# Substitutions in a nanobody against an archaeal nucleotidyltransferase domain protein

The target was a nucleotidyltransferase domain protein from Archaea.

Target sequence: MSFNLNKELELIKKIKGFEHVRFIFLYGSTATGSAMKDSDIDIGIYYEGPENEASKFRLKVLIELASDKYDVKIFQQLPLYIKKEVIKGKLIYSNDLSFVNEVALDTIKDFNYFKKYYYDYIGLEMIT

Starting nanobody, numbered sequentially along the chain: EVQLVESGGGLVQAGGSLRLSCVASGIDFEDDILAWYRQPPGNERDWVATIHLDSKQYADSVKGRFTVSRDNAKNTLYLQMNSLEPEDTATYYCWDLQNEIWGQGTLVTVSS

Predicted structure:
């Protein structure tokens, strides 16, 4: 699958506040190649800054893309299981690949801890 | 079965070179974010280099000496290590982020 967001990324780069963006992922069914033709395009943005500024940036992105086919989320504001889905998607942009790895490894670690705790709580063990 | 297998490690004198390979089976790398990490004896695993598409980034300690590359036709990630120093002694691991998988590692020993 060779879906890309080059035109969209160029628009996003022009938005005031983009200097705070650390990475952007395409995720969900579009990223995995299982998208139906009327599926949303799911975009996850890591915005380094206060929550309200990140939310304003998200709205500016939606306005600039000018289409309801895009679903834009701020990575730091997502539930853990969605963060896990985002980092397994397709990286569209980053200003520091080592930061992407760091955040991804932390997310995986947190998710695996949650999964282990949940299995202990219900008495289910991993079968190897 | 999904796995990553590193090879190319060994004993080398300071100033020497090695090329490490990481071959994937059960998956295709495609446009995955791939990285090399290393674990020096008695220490934690440190980041070395990352490659995504044509973008490459290196830890400061290896910049200019190491080169990461990939060959998707061979489903292989490479690390070319030049001007090796004793401080580069470590077990080197490859990592595929999208598949959340580490290789088993290959040991590199740099003697003074």

Every structure and binding outcome described here was predicted by computation, and none was measured.

## T to I at position 50

The variant with T to I at position 50, modelled in complex with the target, was seemingly a stronger binder than the starting design. In CDR2, T50 had rested against target L97 and hydrogen-bonded to target N101. Isoleucine gave up that bond but touched both L97 and S98 of the target, while the binder's framework Y37 took over as a partner for N101.

Binder Q57 also gained a hydrogen bond to the backbone of target S98, although packing against target F25 and D96 was lost. The larger nonpolar side chain probably suited the neighbouring leucine. This variant became the current lead.

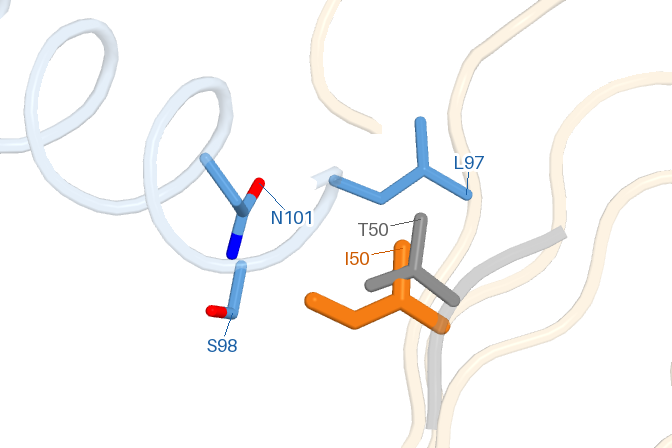
T to I at position 50 beside target L97, S98 and N101, with the old side chain gray, the new one orange and target residues blue. In every panel, a dashed line is a polar contact in that particular model; some don't hold up in repeat predictions, and the text doesn't count them.

## H to I at position 52

With H to I at position 52 in place, the nanobody was predicted to bind far worse than the current lead. H52, in CDR2, had lain against target L91 and L97, whereas the variant could not be placed reliably on the target. A flat ring may fit these leucines better than a branched chain does, and histidine was kept.

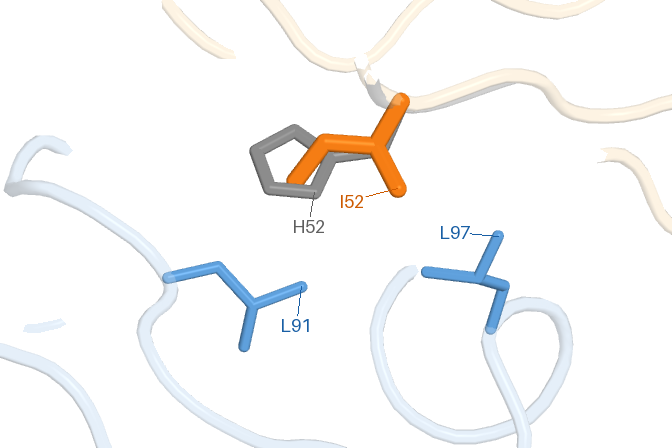
H to I at position 52, overlaid on the earlier design's pose, with target L91 and L97.

## L to D at position 97

When edited by L to D at position 97, the binder was expected to hold the target much less strongly. Its own L97, in CDR3, had touched N101 and A104 on a target helix, and no dependable complex emerged with aspartate. The likely cost was a charge pressed against a surface with no compensating partner. Leucine stayed.

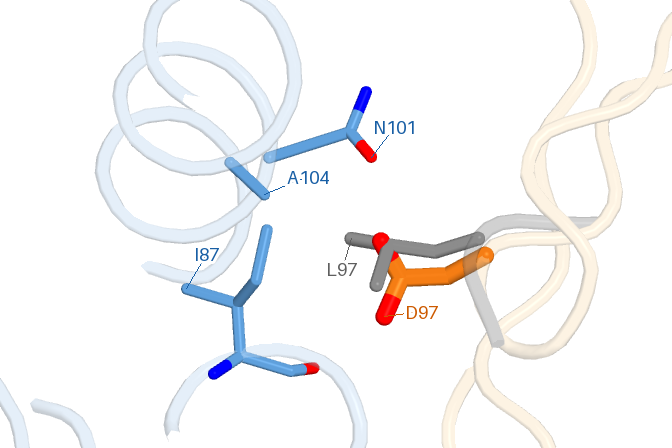
L to D at binder position 97, overlaid on the earlier design's pose, with target I87, N101 and A104.

## E to V at position 100

Modelled with the target, the variant carrying E to V at position 100 seemed about as good a binder as the current lead. E100, in CDR3, had formed salt bridges with target K84 and K88 and lain against K84 and I108. Valine made no salt bridges but touched target K88 and I108, suggesting that nonpolar contact could stand in for charge pairing. The substitution was not adopted.

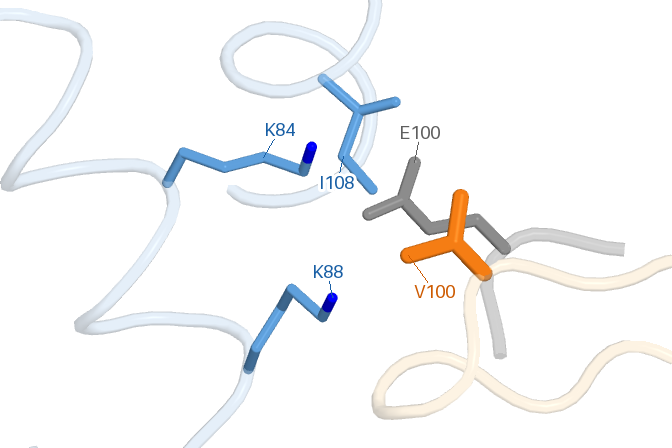
E to V at position 100, with target K84, K88 and I108.

## E to D at position 100

With E to D at position 100, predicted binding was far worse. Aspartate kept the charge but, being one carbon shorter, lost both salt bridges and touched only target I108. Valine had lost those bridges without penalty, so the trouble was plausibly an unpaired carboxylate with little nonpolar surface to offer. The current lead stood.

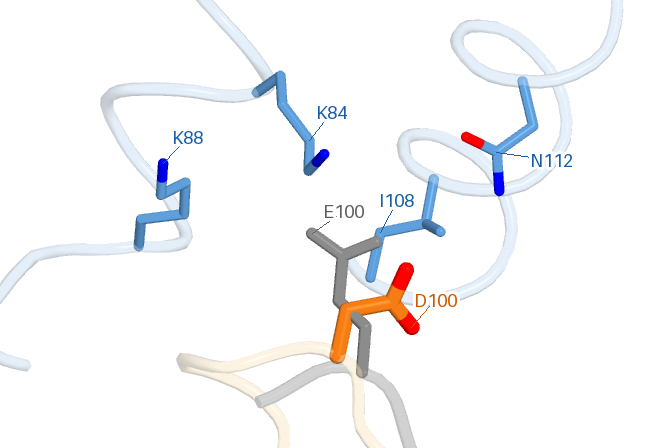
E to D at position 100, with target K84, K88, I108 and N112.

## S to D at position 55 and L to G at position 97

Given S to D at position 55 and L to G at position 97, the nanobody was computed to bind much less strongly. In CDR2, S55 had only grazed target L97, and aspartate made fuller contact with it. In CDR3, glycine lost the leucine's contacts with target N101 and A104. Removing that side chain and loosening the loop seemed the likelier cause, but neither substitution was tested alone. Both were dropped.

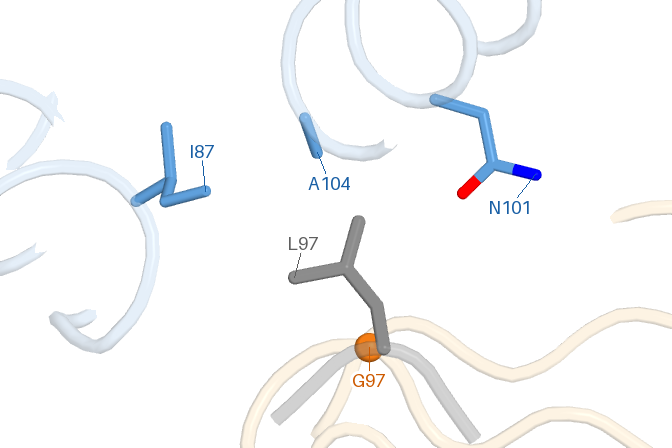
L to G at binder position 97, with target I87, N101 and A104.

## S to R at position 55

The variant with S to R at position 55 appeared in the model to be a stronger binder. Where serine had merely brushed target L97, arginine lay against it and hydrogen-bonded to target S94 and to the backbone of S94 and N95. Its length and several donor groups probably let it reach the end of this strand and the adjoining loop, outweighing a lost bond between binder Q57 and the backbone of target S98. This variant, carrying I50 and R55, became the current lead.

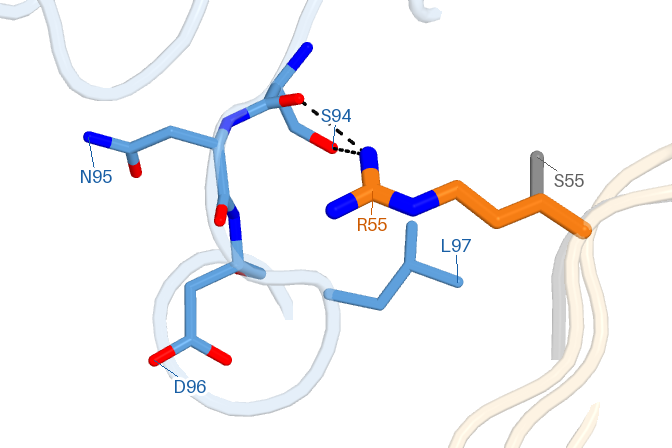
S to R at position 55, with target S94, N95, D96 and L97.

## I to V at position 33 and L to Q at position 97

With I to V at position 33 and L to Q at position 97 in place, the nanobody was predicted to bind far worse. V33, in CDR1, still touched target L91, and Q97 still touched target A104. Binder I50 gained contact with target N101, while binder E100 lost its salt bridge to target K88. These modest shifts did not explain so large a decline, and the pair was set aside.

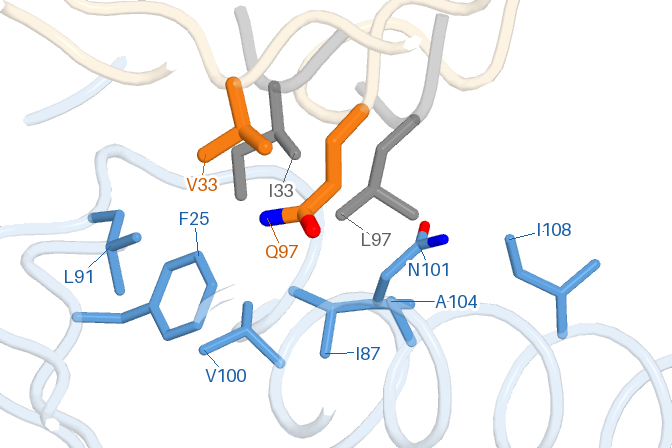
I to V at position 33 and L to Q at position 97, with target residues including F25, L91, N101 and A104.

## L to Q at position 97

When edited by L to Q at position 97 alone, the binder was expected to hold the target about as strongly as the current lead. Glutamine preserved the contact with target A104 and added a hydrogen bond to the backbone of target I87. Packing increased elsewhere, but binder W95 lost a hydrogen bond to target N101 and binder E100 its bridge to target K88.

A neutral polar side chain near leucine's size was therefore tolerated, which pointed to V33, or the combination, as the source of the preceding decline. The current lead kept its leucine.

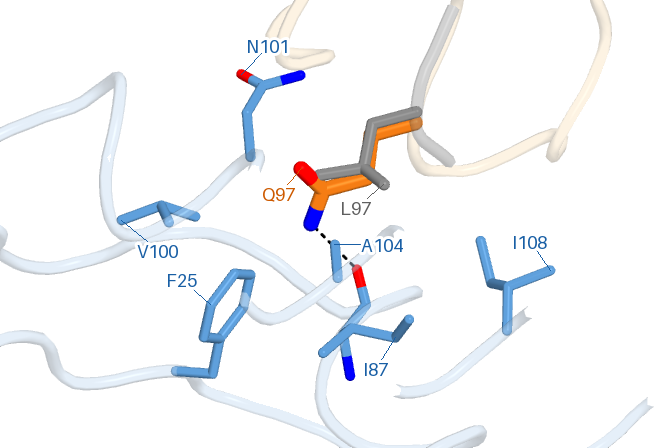
L to Q at binder position 97, with target residues including I87, V100, N101 and A104.

## I to V at position 50 and L to G at position 97

The modelled variant with I to V at position 50 and L to G at position 97 was seemingly a much weaker binder. The original side chains had covered target L97, S98 and A104, and with both shortened no trustworthy binding arrangement was found. Glycine at 97 had now appeared in two sharp declines, though always with another substitution. Neither change was retained.

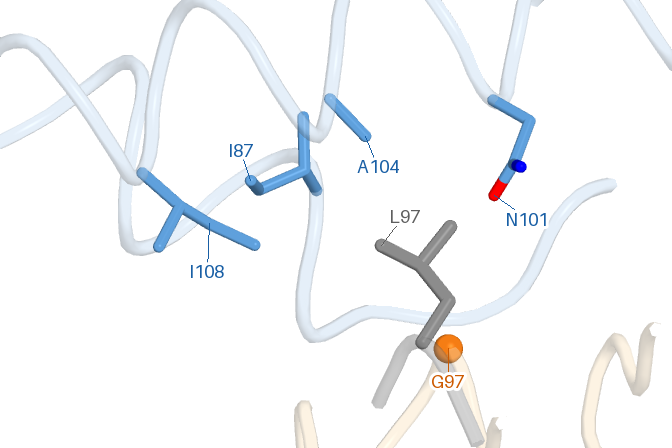
L to G at binder position 97, overlaid on the earlier design's pose, with target I87, N101, A104 and I108.

## D to R at position 31 and I to F at position 33

With D to R at position 31 and I to F at position 33, both in CDR1, computed binding was far worse. D31 had formed a salt bridge with target K90, whereas arginine found no lasting partner. Phenylalanine reached beyond target L91 to L97, V100 and N101, but binder H52 lost contact with target L97 and binder W95 its bond to target N101. Charge repulsion, crowding by the ring, or both could have been responsible. The pair was discarded.

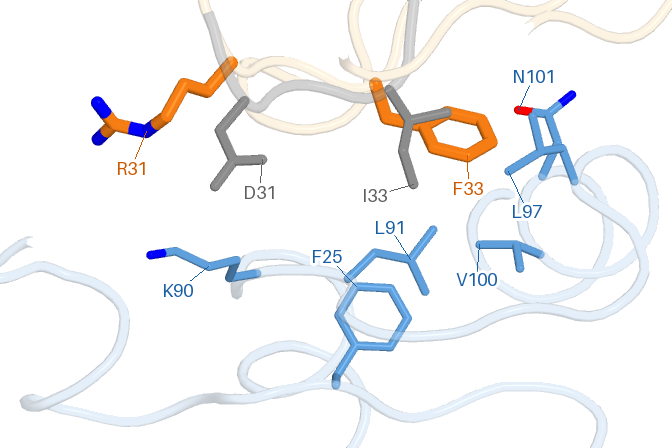
D to R at position 31 and I to F at position 33, with target residues including K90, L91, L97 and N101.

## D to T at position 28

Given D to T at position 28, the nanobody was predicted to bind about as strongly as before. Neither residue at this CDR1 position engaged the target consistently, which probably accounted for the indifference, although binder Q98 gained a hydrogen bond to the backbone of target I87. The current lead was unchanged.

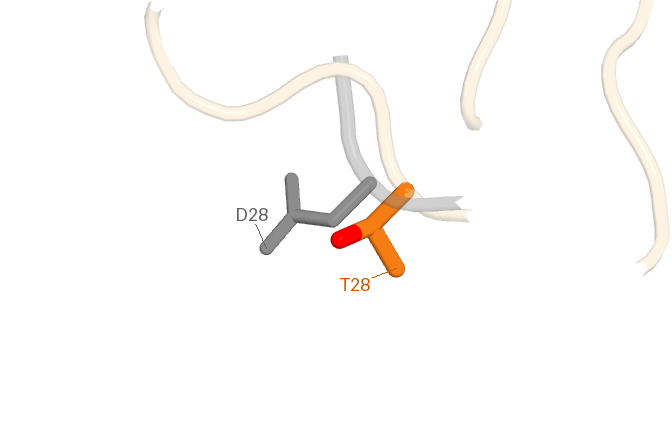
D to T at position 28, with no target residue near enough to be drawn.

## I to V at position 33 and E to L at position 100

The variant with I to V at position 33 and E to L at position 100, modelled in the complex, was seemingly a stronger binder. V33 maintained the contact with target L91. L100 gave up the salt bridges and nestled against target K84, K88 and I108, presumably using the hydrocarbon stems of the lysines. Framework W102 gained contact with target L105, while binder Y37 and Q57 each lost a hydrogen bond and binder W95 no longer touched target I108.

The contacts made leucine the more obvious contributor, but its effect was not isolated. Both substitutions joined I50 and R55 in the current lead.

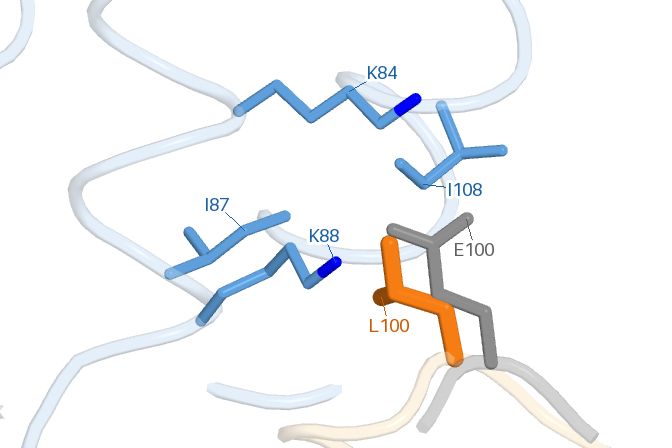
E to L at position 100, with target K84, I87, K88 and I108.

## L to F at position 97

With L to F at position 97 in place, the nanobody was expected to bind far worse. Leucine had touched only target A104, whereas phenylalanine also met target F25, I87, V100 and N101. The adjacent binder Q98, however, lost contact with target K88. The ring may have been too bulky for the loop to seat properly, despite touching more residues, and it was not kept.

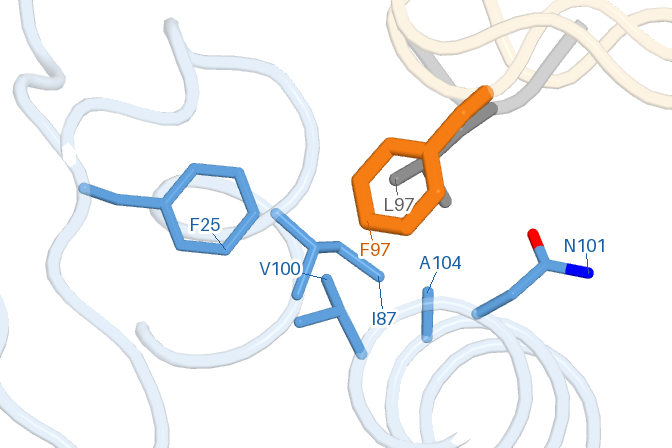
L to F at binder position 97, with target F25, I87, V100, N101 and A104.

## A to K at position 35 and L to P at position 97

When edited by A to K at position 35 and L to P at position 97, the binder was computed to hold the target much less strongly. A35, in CDR1, had skimmed target N101, and binder L97 had rested on target A104. The variant gave no reliable complex. Lysine may have forced a long, charged chain into a tight space, or proline may have distorted CDR3. Both were rejected.

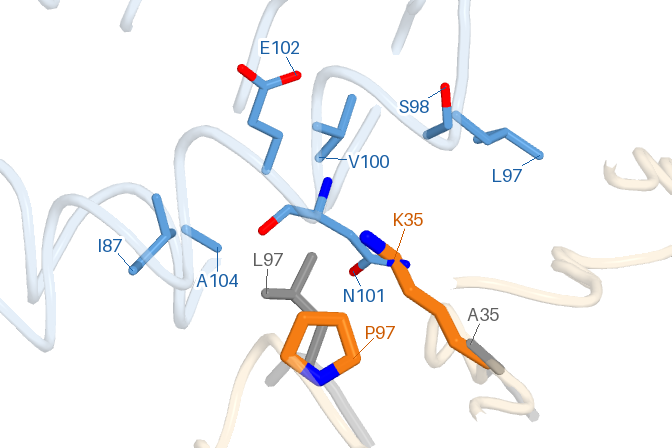
A to K at position 35 and L to P at position 97, overlaid on the earlier design's pose, with target residues including I87, N101, E102 and A104.

## L to V at position 100

The variant with L to V at position 100 seemed, as modelled, little different from the current lead as a binder. Valine touched target K88 and I108 but no longer reached K84. Binder W95 gained contact with target I108, and binder L97 with target I87 and V100, while binder D31 lost its salt bridge to target K90. Gains and losses apparently balanced, and L100 remained.

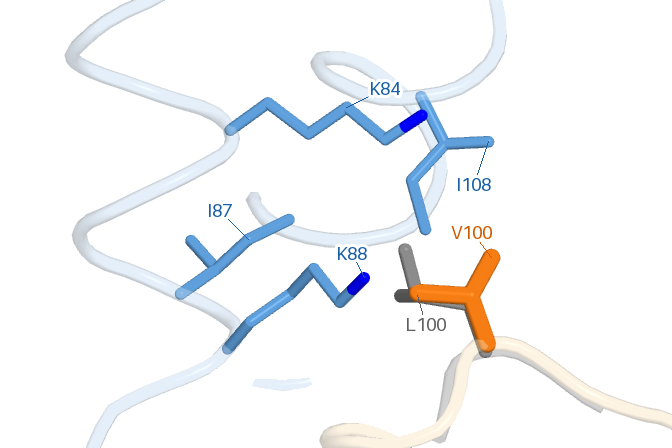
L to V at binder position 100, with target K84, I87, K88 and I108.

## D to E at position 54 and Q to N at position 98

With D to E at position 54 and Q to N at position 98, predicted binding was worse. Neither acid at position 54, in CDR2, made lasting contact. In CDR3, asparagine kept the hydrogen bond to the backbone of target G89 but lost glutamine's packing against target K88, while binder L97 gained contact with target V100 and N101. The shorter amide was the likelier cause, although it was not tested separately. Neither substitution was carried forward.

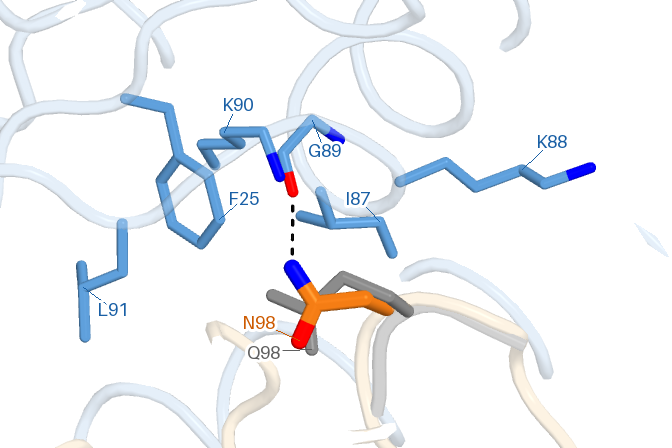
Q to N at position 98, with target residues including I87, K88, G89 and K90.

## The final design

The best design overall combined I to V at position 33, T to I at position 50, S to R at position 55 and E to L at position 100. It was predicted to bind far better than the starting nanobody, and its interface was modelled with confidence.

Final sequence: EVQLVESGGGLVQAGGSLRLSCVASGIDFEDDVLAWYRQPPGNERDWVAIIHLDRKQYADSVKGRFTVSRDNAKNTLYLQMNSLEPEDTATYYCWDLQNLIWGQGTLVTVSS

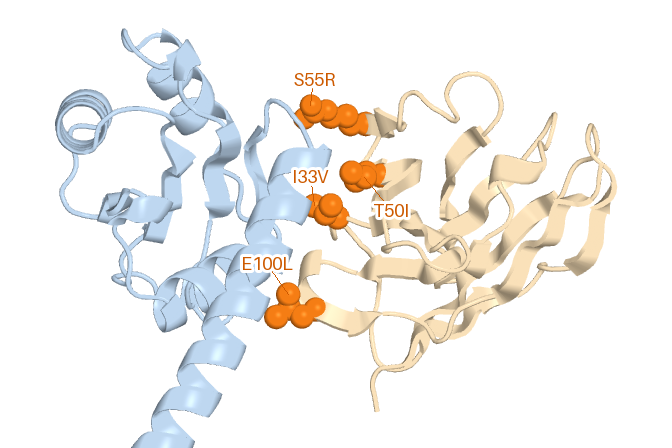
The whole final complex, with the target pale blue, the binder pale orange and the side chains that differ from the start as orange spheres.

## What the predictions favored

Around target L91 and L97, the predictions favored close packing bordered by hydrogen bonds. In the binder this meant isoleucine at 50, histidine at 52 and a long donor, arginine, at 55 to reach target S94 and N95. Binder V33 touched target L91, binder D31 paired with target K90, and binder Q57 bonded to target D96. Binder Y37, W95 and W102 covered target L105, and binder W47 met target S98, though Q57 and these aromatic residues were never varied.

In CDR3, the predictions favored a medium-sized, uncharged residue at 97, with leucine the safer choice because glutamine fared poorly alongside V33. They also favored keeping glutamine at 98. Position 100 needed packing against target I108 and the nearby lysines but no salt bridge, and leucine and valine served about equally.

The predictions argued against aspartate at binder positions 97 or 100, phenylalanine at 97 and isoleucine at 52. With less certainty, since these came only in pairs, they also disfavored glycine or proline at 97, lysine at 35, and arginine at 31 together with phenylalanine at 33.